# Tuning a minibinder against a helix-turn-helix protein

The target is a helix-turn-helix protein from Pseudomonadota, and the binder is a helical miniprotein of 68 residues. Every structure and binding outcome here comes from computation, not from experiment.

Target sequence: MVTPPHREGGQVQFIDRRVPHRSTDSRINTLLDYLQQHVPESHDFDALAQQVSMSRRTLTRHFQKSTGMSIGEWISSERIRRSQELLETTDRSVERVSEQVGFQSAITFRQAFRQKPGVSPFEWRKTFRGAVNALLHAISDRAVARRRRWLQSPSAWRVK

Starting binder: SRERAWREIHRLSLAERRHYRRKPHPSERDKLRLWISEQLIDILEAPDPTDDDLREVRNVFRVVFGNQ

Backbone model:
């Protein structure tokens, strides 16, 4: 990732909203890559441990140390992030969005969403669309004002 | 000052456009953010942006980019 070159030769990794957390433990990074591809699916944590040659207890400990959260919290957080994209870019109902990102129910989805980002999914969509609509309105008003001024100019109509 | 506020939001908007232009595999969310940053820059660079234009640009920026 490249950021504006304004920091010293030390690491200014990325204003780029951060590459997802990476661990020096290659097996945890392998698991994170797998989970990124399988976020909506139901997961058996014993099977995940076997995938990376760890006991369930070792996986739980190393995942927490490497990521700062449990596997369940990580999956829920990623599902929330993906739901924000769907809320912003589609007209799908909150229930459909919840199902698509892998929550067991819309109730569970709304509860998780309220904890972070801290508003309802409906409010998230409403606020985002309100901002985009205001932007579109500002663009349209300027275009209309320019066109109206052009059409009302007497010299614009008098070609010699 | 009004000019200082314009310069700051313009600088921030250019940074966001640069960030999203460089993404090799943008999501639909990324594509929308690129488009939004381009529209904000267009408003800011138009002749005689009004105080309402500046206020609206700053509000849209805050909503879209300010808390990710």
């Amino acid at each position: 990732m490249v950021t504006p070159p304004h920091r010293e030769g030390g690491q200014v990794q990325f204003i780029d909203r951060r590459v997802p957390h990476r661990s020096t433990d290659s097996r945890i990074n392998t698991l994170l890559d797998y989970l990124q591809q399988h976020v909506p699916e139901s997961h058996d944590f014993d099977a995940l441990a076997q995938q990376v040659s760890m006991s369930r207890r070792t996986l739980t400990r190393h995942f927490q140390k490497s990521t700062g959260m449990s596997i369940g919290e990580w999956i829920s957080s990623e599902r929330i992030r993906r739901s924000q994209e769907l809320l912003e870019t589609t007209d799908r109902s909150v229930e459909r969005v919840s199902e698509q990102v892998g929550f067991q129910s819309a109730i569970t989805f709304r509860q998780a969403f309220r904890q972070k980002p801290g508003v309802s999914p409906f409010e998230w969509r409403k606020t985002f669309r309100g901002a985009v609509n205001a932007l579109l309105h500002a663009i349209s008003d300027r275009a209309v004002a320019r066109r109206r001024r052009w059409l009302q100019s007497p010299s614009a109509w008098r070609v010699k | 000052s009004r000019e200082r506020a314009w310069r700051e939001i313009h600088r921030l908007s250019l940074a966001e456009r640069r960030h999203y232009r460089r993404k090799p595999h943008p999501s639909e969310r990324d594509k929308l953010r690129l488009w939004i940053s381009e529209q904000l820059i267009d408003i800011l660079e138009a002749p005689d942006p009004t105080d309402d234009d500046l206020r609206e640009v700053r509000n849209v920026f805050r909503v879209v980019f300010g808390n990710q």

The binder meets the target with its second and third helices. Near the start of helix 2, its Arg29 and Arg33 form salt bridges with the target's Glu88, while Glu28 and Arg29 make backbone hydrogen bonds to Glu85. Further along, the binder's Leu32, Trp35, Ile36, Gln39 and Leu40 line a hydrophobic stretch of the target that includes Phe128, Leu135 and Leu136. Helix 3 adds Val60, Val63 and Val64, which rest against the target's Thr127, Phe128, Ala131 and Leu135.

All mutations are in the binder. Each candidate is built on, and compared with, the current lead, which is initially the starting design.

## 1. Arg18→Glu, Arg29→Met

This pair is predicted to weaken binding sharply, leaving no reliable bound structure. Arg18, in helix 1, has no lasting contact to lose. Methionine at 29 keeps a long side chain but cannot pair with the target's Glu88, which makes it the likelier cause.

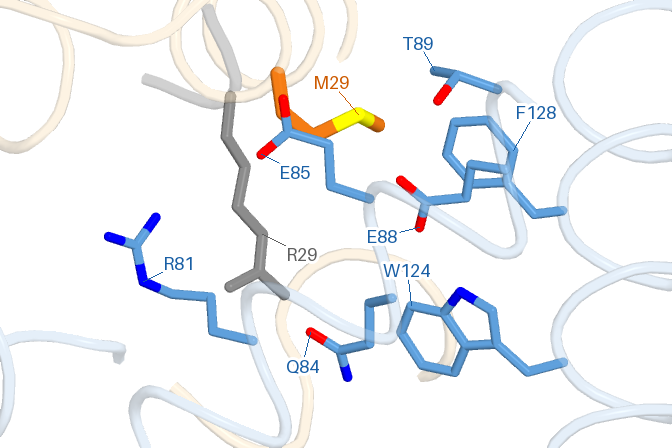
Arg29→Met near the target's Glu85 and Glu88, with the old side chain gray, the new one orange and target residues blue. Throughout, dashed lines are the polar contacts of just the one model drawn; only those that persist from model to model count as bonds in the text.

## 2. Ile36→Val, Ala46→Glu, Val60→Phe

The candidate is less likely to bind, by the model. Val36 still touches the target's Leu135, the larger Phe60 adds Ala134, and Glu46, in a loop, forms salt bridges with Arg142 and Arg146. But the binder shifts, and its Glu28 and Arg29 lose their backbone hydrogen bonds to Glu85. The gains at one end may not cover the losses at the other.

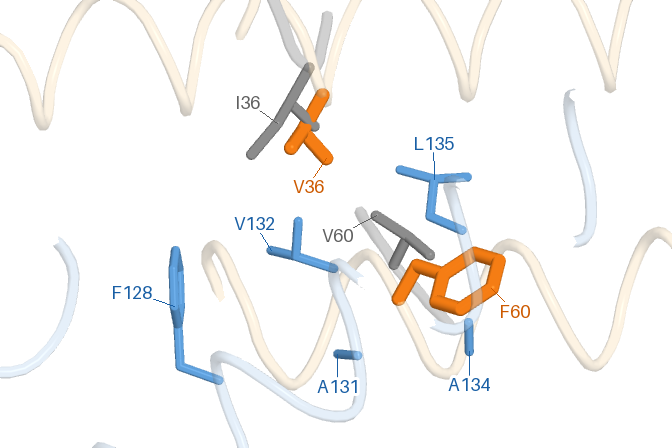
Val60→Phe and Ile36→Val with the target's Ala131, Ala134 and Leu135.

## 3. Ser27→Tyr, Arg29→Tyr

These mutations are expected to reduce affinity greatly, and the model cannot place the binder with confidence. Ser27, in the loop before helix 2, only grazes the target's Glu85. Two bulky rings may crowd this corner, and neither supplies the positive charge that suits Glu88.

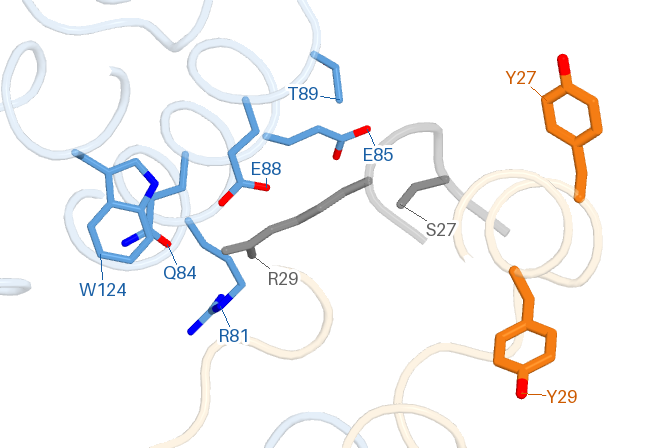
Arg29→Tyr and Ser27→Tyr, overlaid on the lead's pose, near the target's Glu85 and Glu88.

## 4. Ile9→Val, Leu40→Met

Together these are predicted to strengthen binding, and the candidate becomes the current lead. Position 9 stays out of the interface, while Met40 packs against the target's Leu135 as leucine does. Elsewhere, the binder's Lys31, Leu32 and Trp35 gain contact with the target's Trp157, though Glu28 leaves Thr89 and Ile36 leaves Leu135. Flexible methionine may let the helix settle differently, but neither mutation is tested alone.

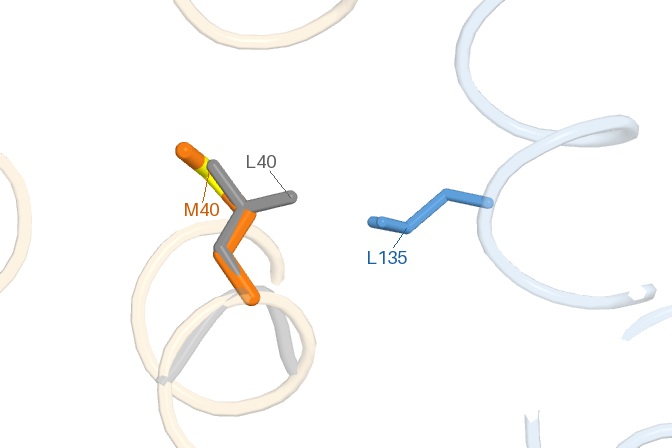
Leu40→Met beside the target's Leu135, with the old binder overlaid on the new pose.

## 5. Arg4→Ala, Glu28→Ala, Lys31→Arg

Here the model expects lower affinity. Position 4 is away from the target. Ala28 makes a backbone hydrogen bond to Glu85 but gives up the lead's salt bridge with Arg158. Arg31 does not hold lysine's contact with Trp157, and the binder's Leu32 and Trp35 lose that ring too, plausibly undoing the previous gain.

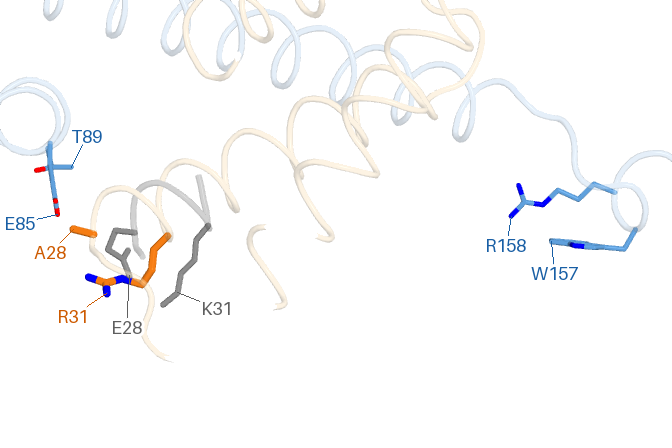
Glu28→Ala and Lys31→Arg with the target's Glu85, Trp157 and Arg158.

## 6. Leu12→Gln, Asp53→Glu

Predicted binding is essentially unchanged, so the lead stays. Position 12 makes no steady contact. The longer Glu53, in helix 3, reaches the target's Arg142 for a salt bridge, but the binder moves, taking Lys31 off Trp157 and Met40 off Leu135. The trade appears to be even.

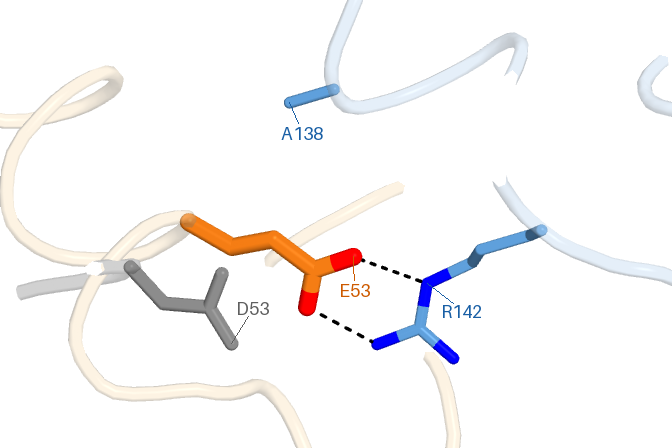
Asp53→Glu near the target's Ala138 and Arg142.

## 7. Arg33→Glu, Ile43→Lys

The model finds this candidate far less likely to bind and gives no dependable pose. Glu33 replaces a salt bridge to the target's Glu88 with a like charge. Lys43 puts a charge where isoleucine lies against Leu135, Ala138 and Ile139. Either could be enough.

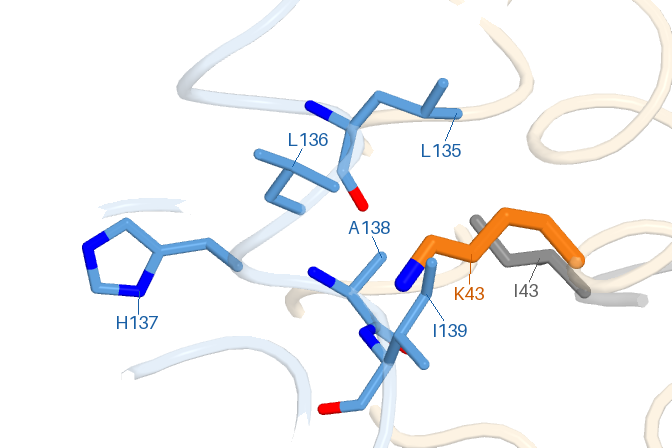
Ile43→Lys, overlaid on the lead's pose, near the target's Leu135, Ala138 and Ile139.

## 8. Lys31→Trp, Leu32→Phe

A steep drop in affinity is expected, with no trustworthy complex. In the lead, Lys31 lies against the target's Trp157, and Leu32 sits among Phe128, Trp150 and Trp157. Aromatic neighbors can welcome another ring, but there may be no room here for two.

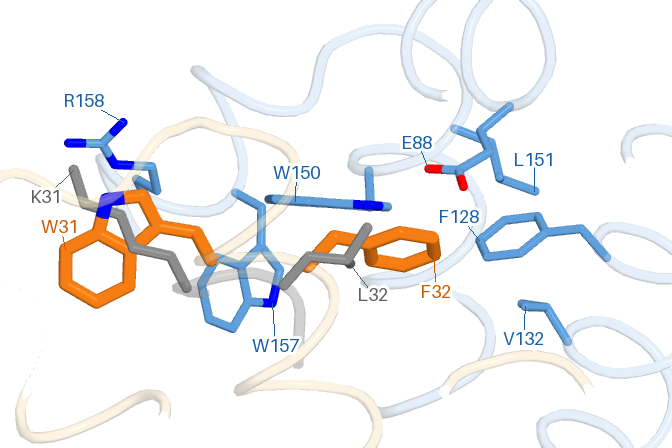
Leu32→Phe and Lys31→Trp with the target's Phe128, Trp150 and Trp157.

## 9. Arg29→Glu, Val57→Ala, Asn59→Ser

This trio is predicted to weaken binding severely, and no clear pose emerges. Val57 and Asn59, in helix 3, only brush the target's Leu135 and Ala131. The stronger suspect is Glu29, which brings negative charge up to Glu85 and Glu88.

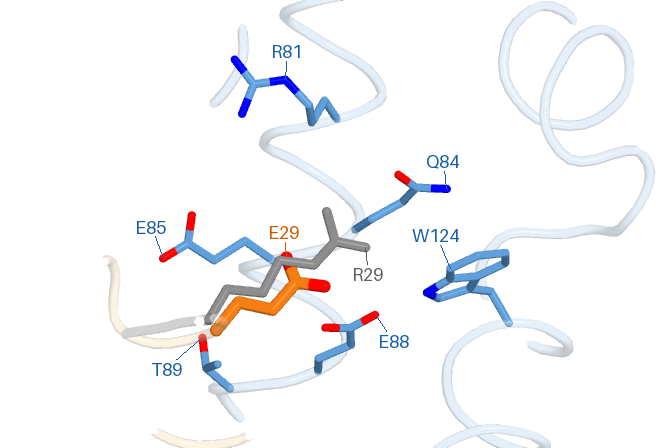
Arg29→Glu, overlaid on the lead's pose, near the target's Glu85 and Glu88.

## 10. Met40→Val, Val63→His

Binding becomes less likely, by the model. The shorter Val40 still reaches the target's Leu135. His63 keeps Thr127 but loses Ala131, suggesting that a polar ring fits this spot less well than valine, though position 40 may share the blame.

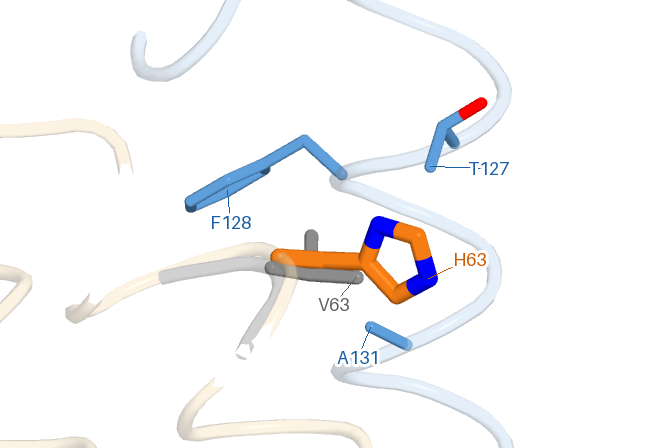
Val63→His beside the target's Thr127, Phe128 and Ala131.

## 11. Ile43→Ala, Asp53→Asn, Glu56→Ala

These mutations are expected to enhance affinity, and the candidate takes over as the current lead. Ala43 keeps only a light touch on the target's Leu135 and Ile139. The binder shifts, Asn53 packs against Ala138, Ala56 against Leu135, and Gln39 gains Leu136. Shedding bulk and negative charge may let the helices sit better on this nonpolar surface, although no single mutation can be credited.

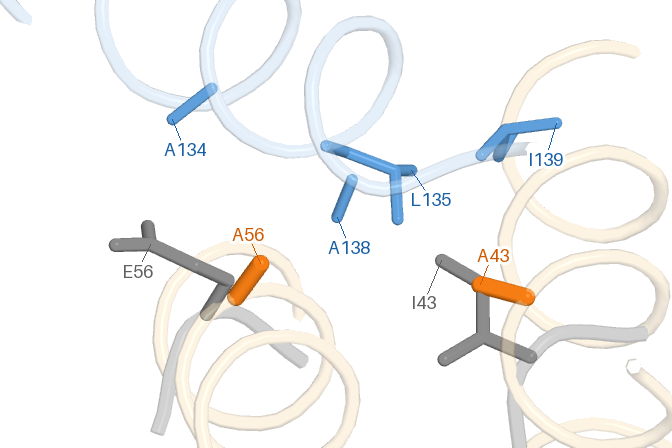
Ile43→Ala and Glu56→Ala with the target's Ala134, Leu135, Ala138 and Ile139.

## 12. Asp42→Glu, Val64→Leu

The prediction is weaker binding. Glu42, in helix 2, trades aspartate's salt bridge with the target's Arg147 for bridges with Arg142 and Arg146. Leu64 stays against Phe128, but the binder shifts and its Glu28 loses the backbone hydrogen bond to Glu85. The larger leucine may be nudging that end away.

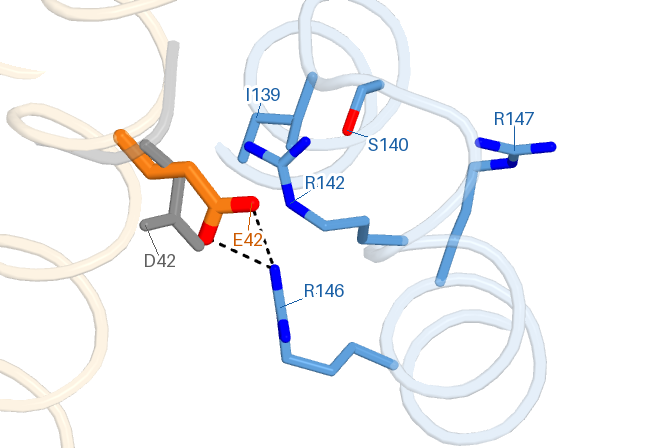
Asp42→Glu among the target's Arg142, Arg146 and Arg147.

## 13. Glu28→Leu, Leu32→Gln

This candidate is much less likely to bind, by the model, which finds no convincing placement. Glu28 hydrogen-bonds through the backbone, something leucine could also do. Leu32, however, nestles among the target's Glu88, Thr89, Phe128 and Trp157, and a polar amide probably suits those rings poorly.

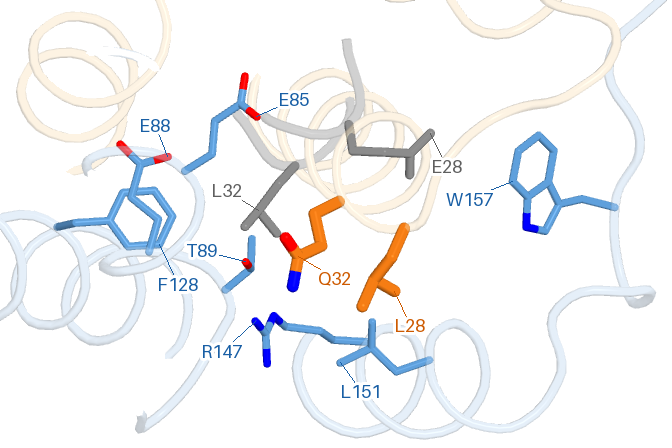
Leu32→Gln and Glu28→Leu with the target's Glu85, Phe128 and Trp157.

## 14. Glu28→Ala, Asp42→Glu

Expected affinity holds level, and the lead is kept. Ala28 preserves the backbone hydrogen bond to the target's Glu85, so the glutamate side chain seems dispensable here. In a shifted pose, Glu42 pairs with Arg146 and touches Ile139. Its being tolerated points toward Val64→Leu as the liability in candidate 12.

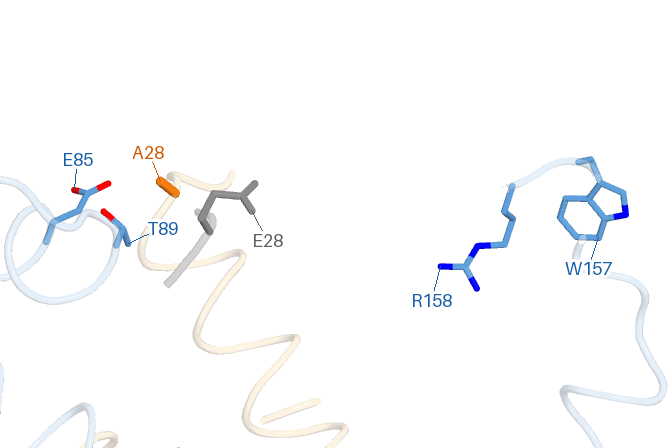
Glu28→Ala near the target's Glu85 and Thr89.

## 15. Arg29→Tyr, Val64→Ile

The pair is predicted to weaken binding drastically, with no credible pose. Tyr29 removes a like charge near the target's Arg81, but also the salt bridge with Glu88. Ile64 adds bulk where valine meets Phe128 and may contribute, yet the loss of Arg29 is the recurring theme.

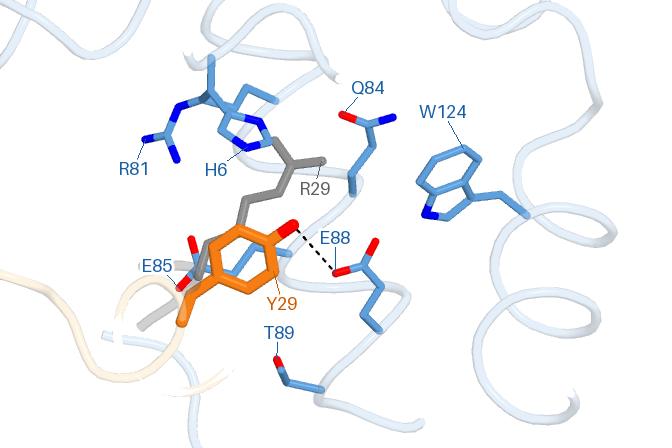
Arg29→Tyr with the target's Arg81, Glu85 and Glu88.

## 16. Gln39→Asn, Ala56→Glu, Val63→Gln

These changes are expected to reduce affinity. The shorter Asn39 loses glutamine's hydrogen bond to the target's Arg147 and its contact with Leu135. Glu56 touches more of the target but lays a charge against Ala134, Leu135 and Ala138, while Gln63 loses Thr127. The binder also shifts, breaking its Glu28 backbone bond to Glu85, so several causes are plausible.

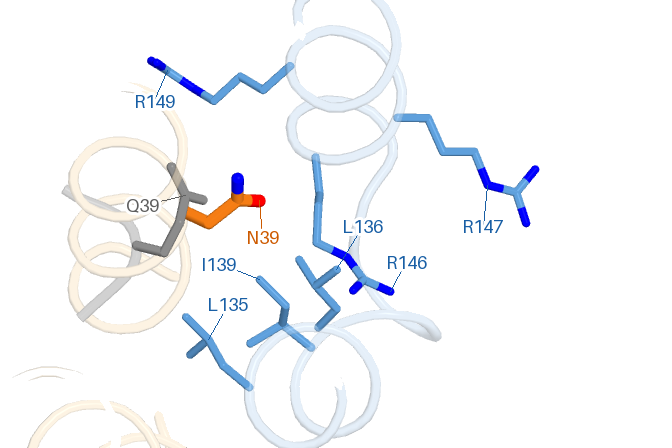
Gln39→Asn with the target's Leu135, Leu136, Arg146 and Arg147.

## 17. Lys31→Arg, Ala43→Ile

The model rates this candidate less likely to bind. Arg31 loses lysine's faint contact with the target's Trp157 and Arg158. Ile43 regains Leu135, Ala138 and Ile139 as the pose shifts. The extra packing brings no net benefit, which fits a preference for a small residue at 43, though Arg31 could be responsible.

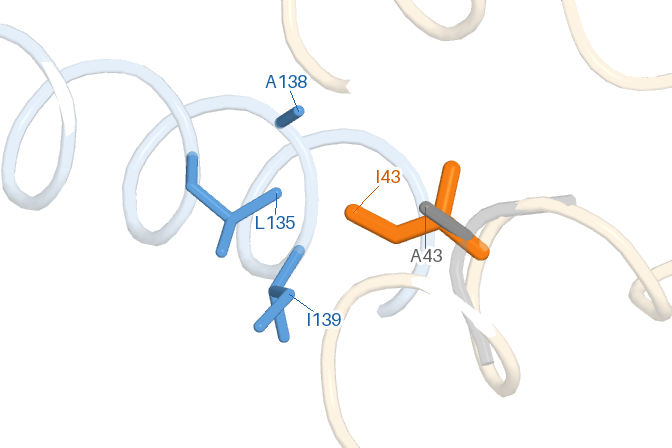
Ala43→Ile near the target's Leu135, Ala138 and Ile139, with the old binder overlaid on the new pose.

## 18. Lys31→Arg, Trp35→Tyr, Met40→Leu

A large loss of affinity is predicted. Arg31 does reach the target's Trp157 this time, and Leu40 packs against Leu135. But Tyr35 only skims Leu136 and Arg146, whereas tryptophan rests firmly on Leu136 and Arg147. The binder moves and its Gln39 leaves Leu135. The smaller ring is a reasonable suspect.

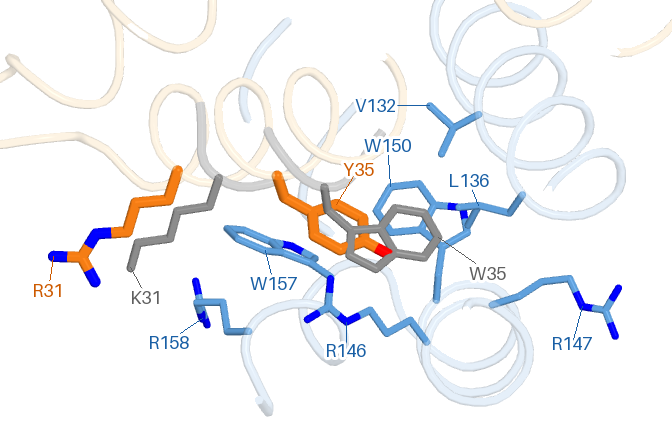
Trp35→Tyr and Lys31→Arg with the target's Leu136, Arg146, Arg147 and Trp157.

## 19. Val63→Thr, Gly66→Leu

By the model, binding is far less likely, and the binder has no well-defined position. Threonine keeps valine's shape but brings a hydroxyl to the target's Thr127 and Ala131. Gly66 has no steady target contact, so leucine there might instead disturb the end of helix 3. The contacts alone do not explain so large an effect.

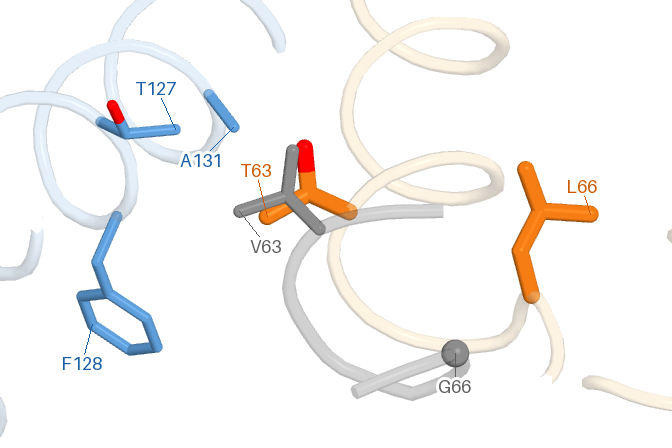
Val63→Thr and Gly66→Leu, overlaid on the lead's pose, near the target's Thr127, Phe128 and Ala131.

## The best design

Candidate 11 is the best overall, carrying Ile9→Val, Leu40→Met, Ile43→Ala, Asp53→Asn and Glu56→Ala. It is predicted to bind far more strongly than the starting design, with a confidently modelled interface.

Final binder: SRERAWREVHRLSLAERRHYRRKPHPSERDKLRLWISEQMIDALEAPDPTDDNLRAVRNVFRVVFGNQ

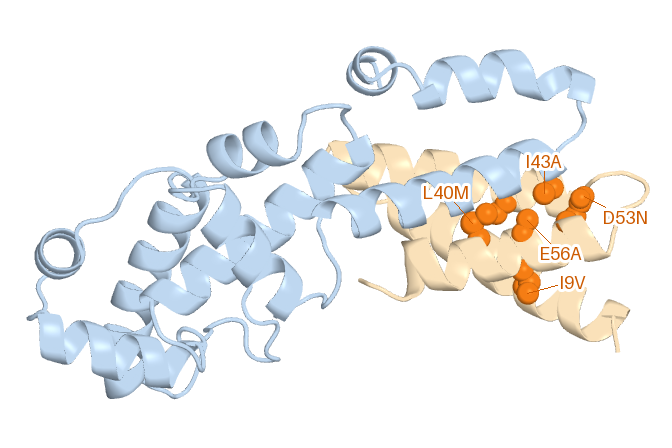
The final complex, with the target pale blue, the binder pale orange and side chains that differ from the start as orange spheres.

## What this target wants

Mutations came in groups, so these preferences are inferences. The predictions favor arginine at binder positions 29 and 33, facing the target's Glu88, along with backbone hydrogen bonds from 28 and 29 to Glu85. Every candidate that replaces either arginine fares far worse.

In the middle, they favor leucine at 32 against the target's Phe128 and Trp157, tryptophan at 35 against Leu136, and isoleucine at 36 against Phe128 and Val132. The binder's Gln39 and Asp42 engage Arg147, though glutamate is tolerated at 42. Helix 3 does best with compact valines at 60, 63 and 64. Around the target's Leu135 and Ala138, the favored combination is Met40 with small, uncharged residues at 43, 53 and 56.

The predictions disfavor acids facing Glu88, polar residues at 32 or 63, and added bulk at 31, 32, 60 or 64. New salt bridges to the target's Arg142 or Arg146 never come with a predicted gain, and the shifts that accompany them often cost contacts elsewhere.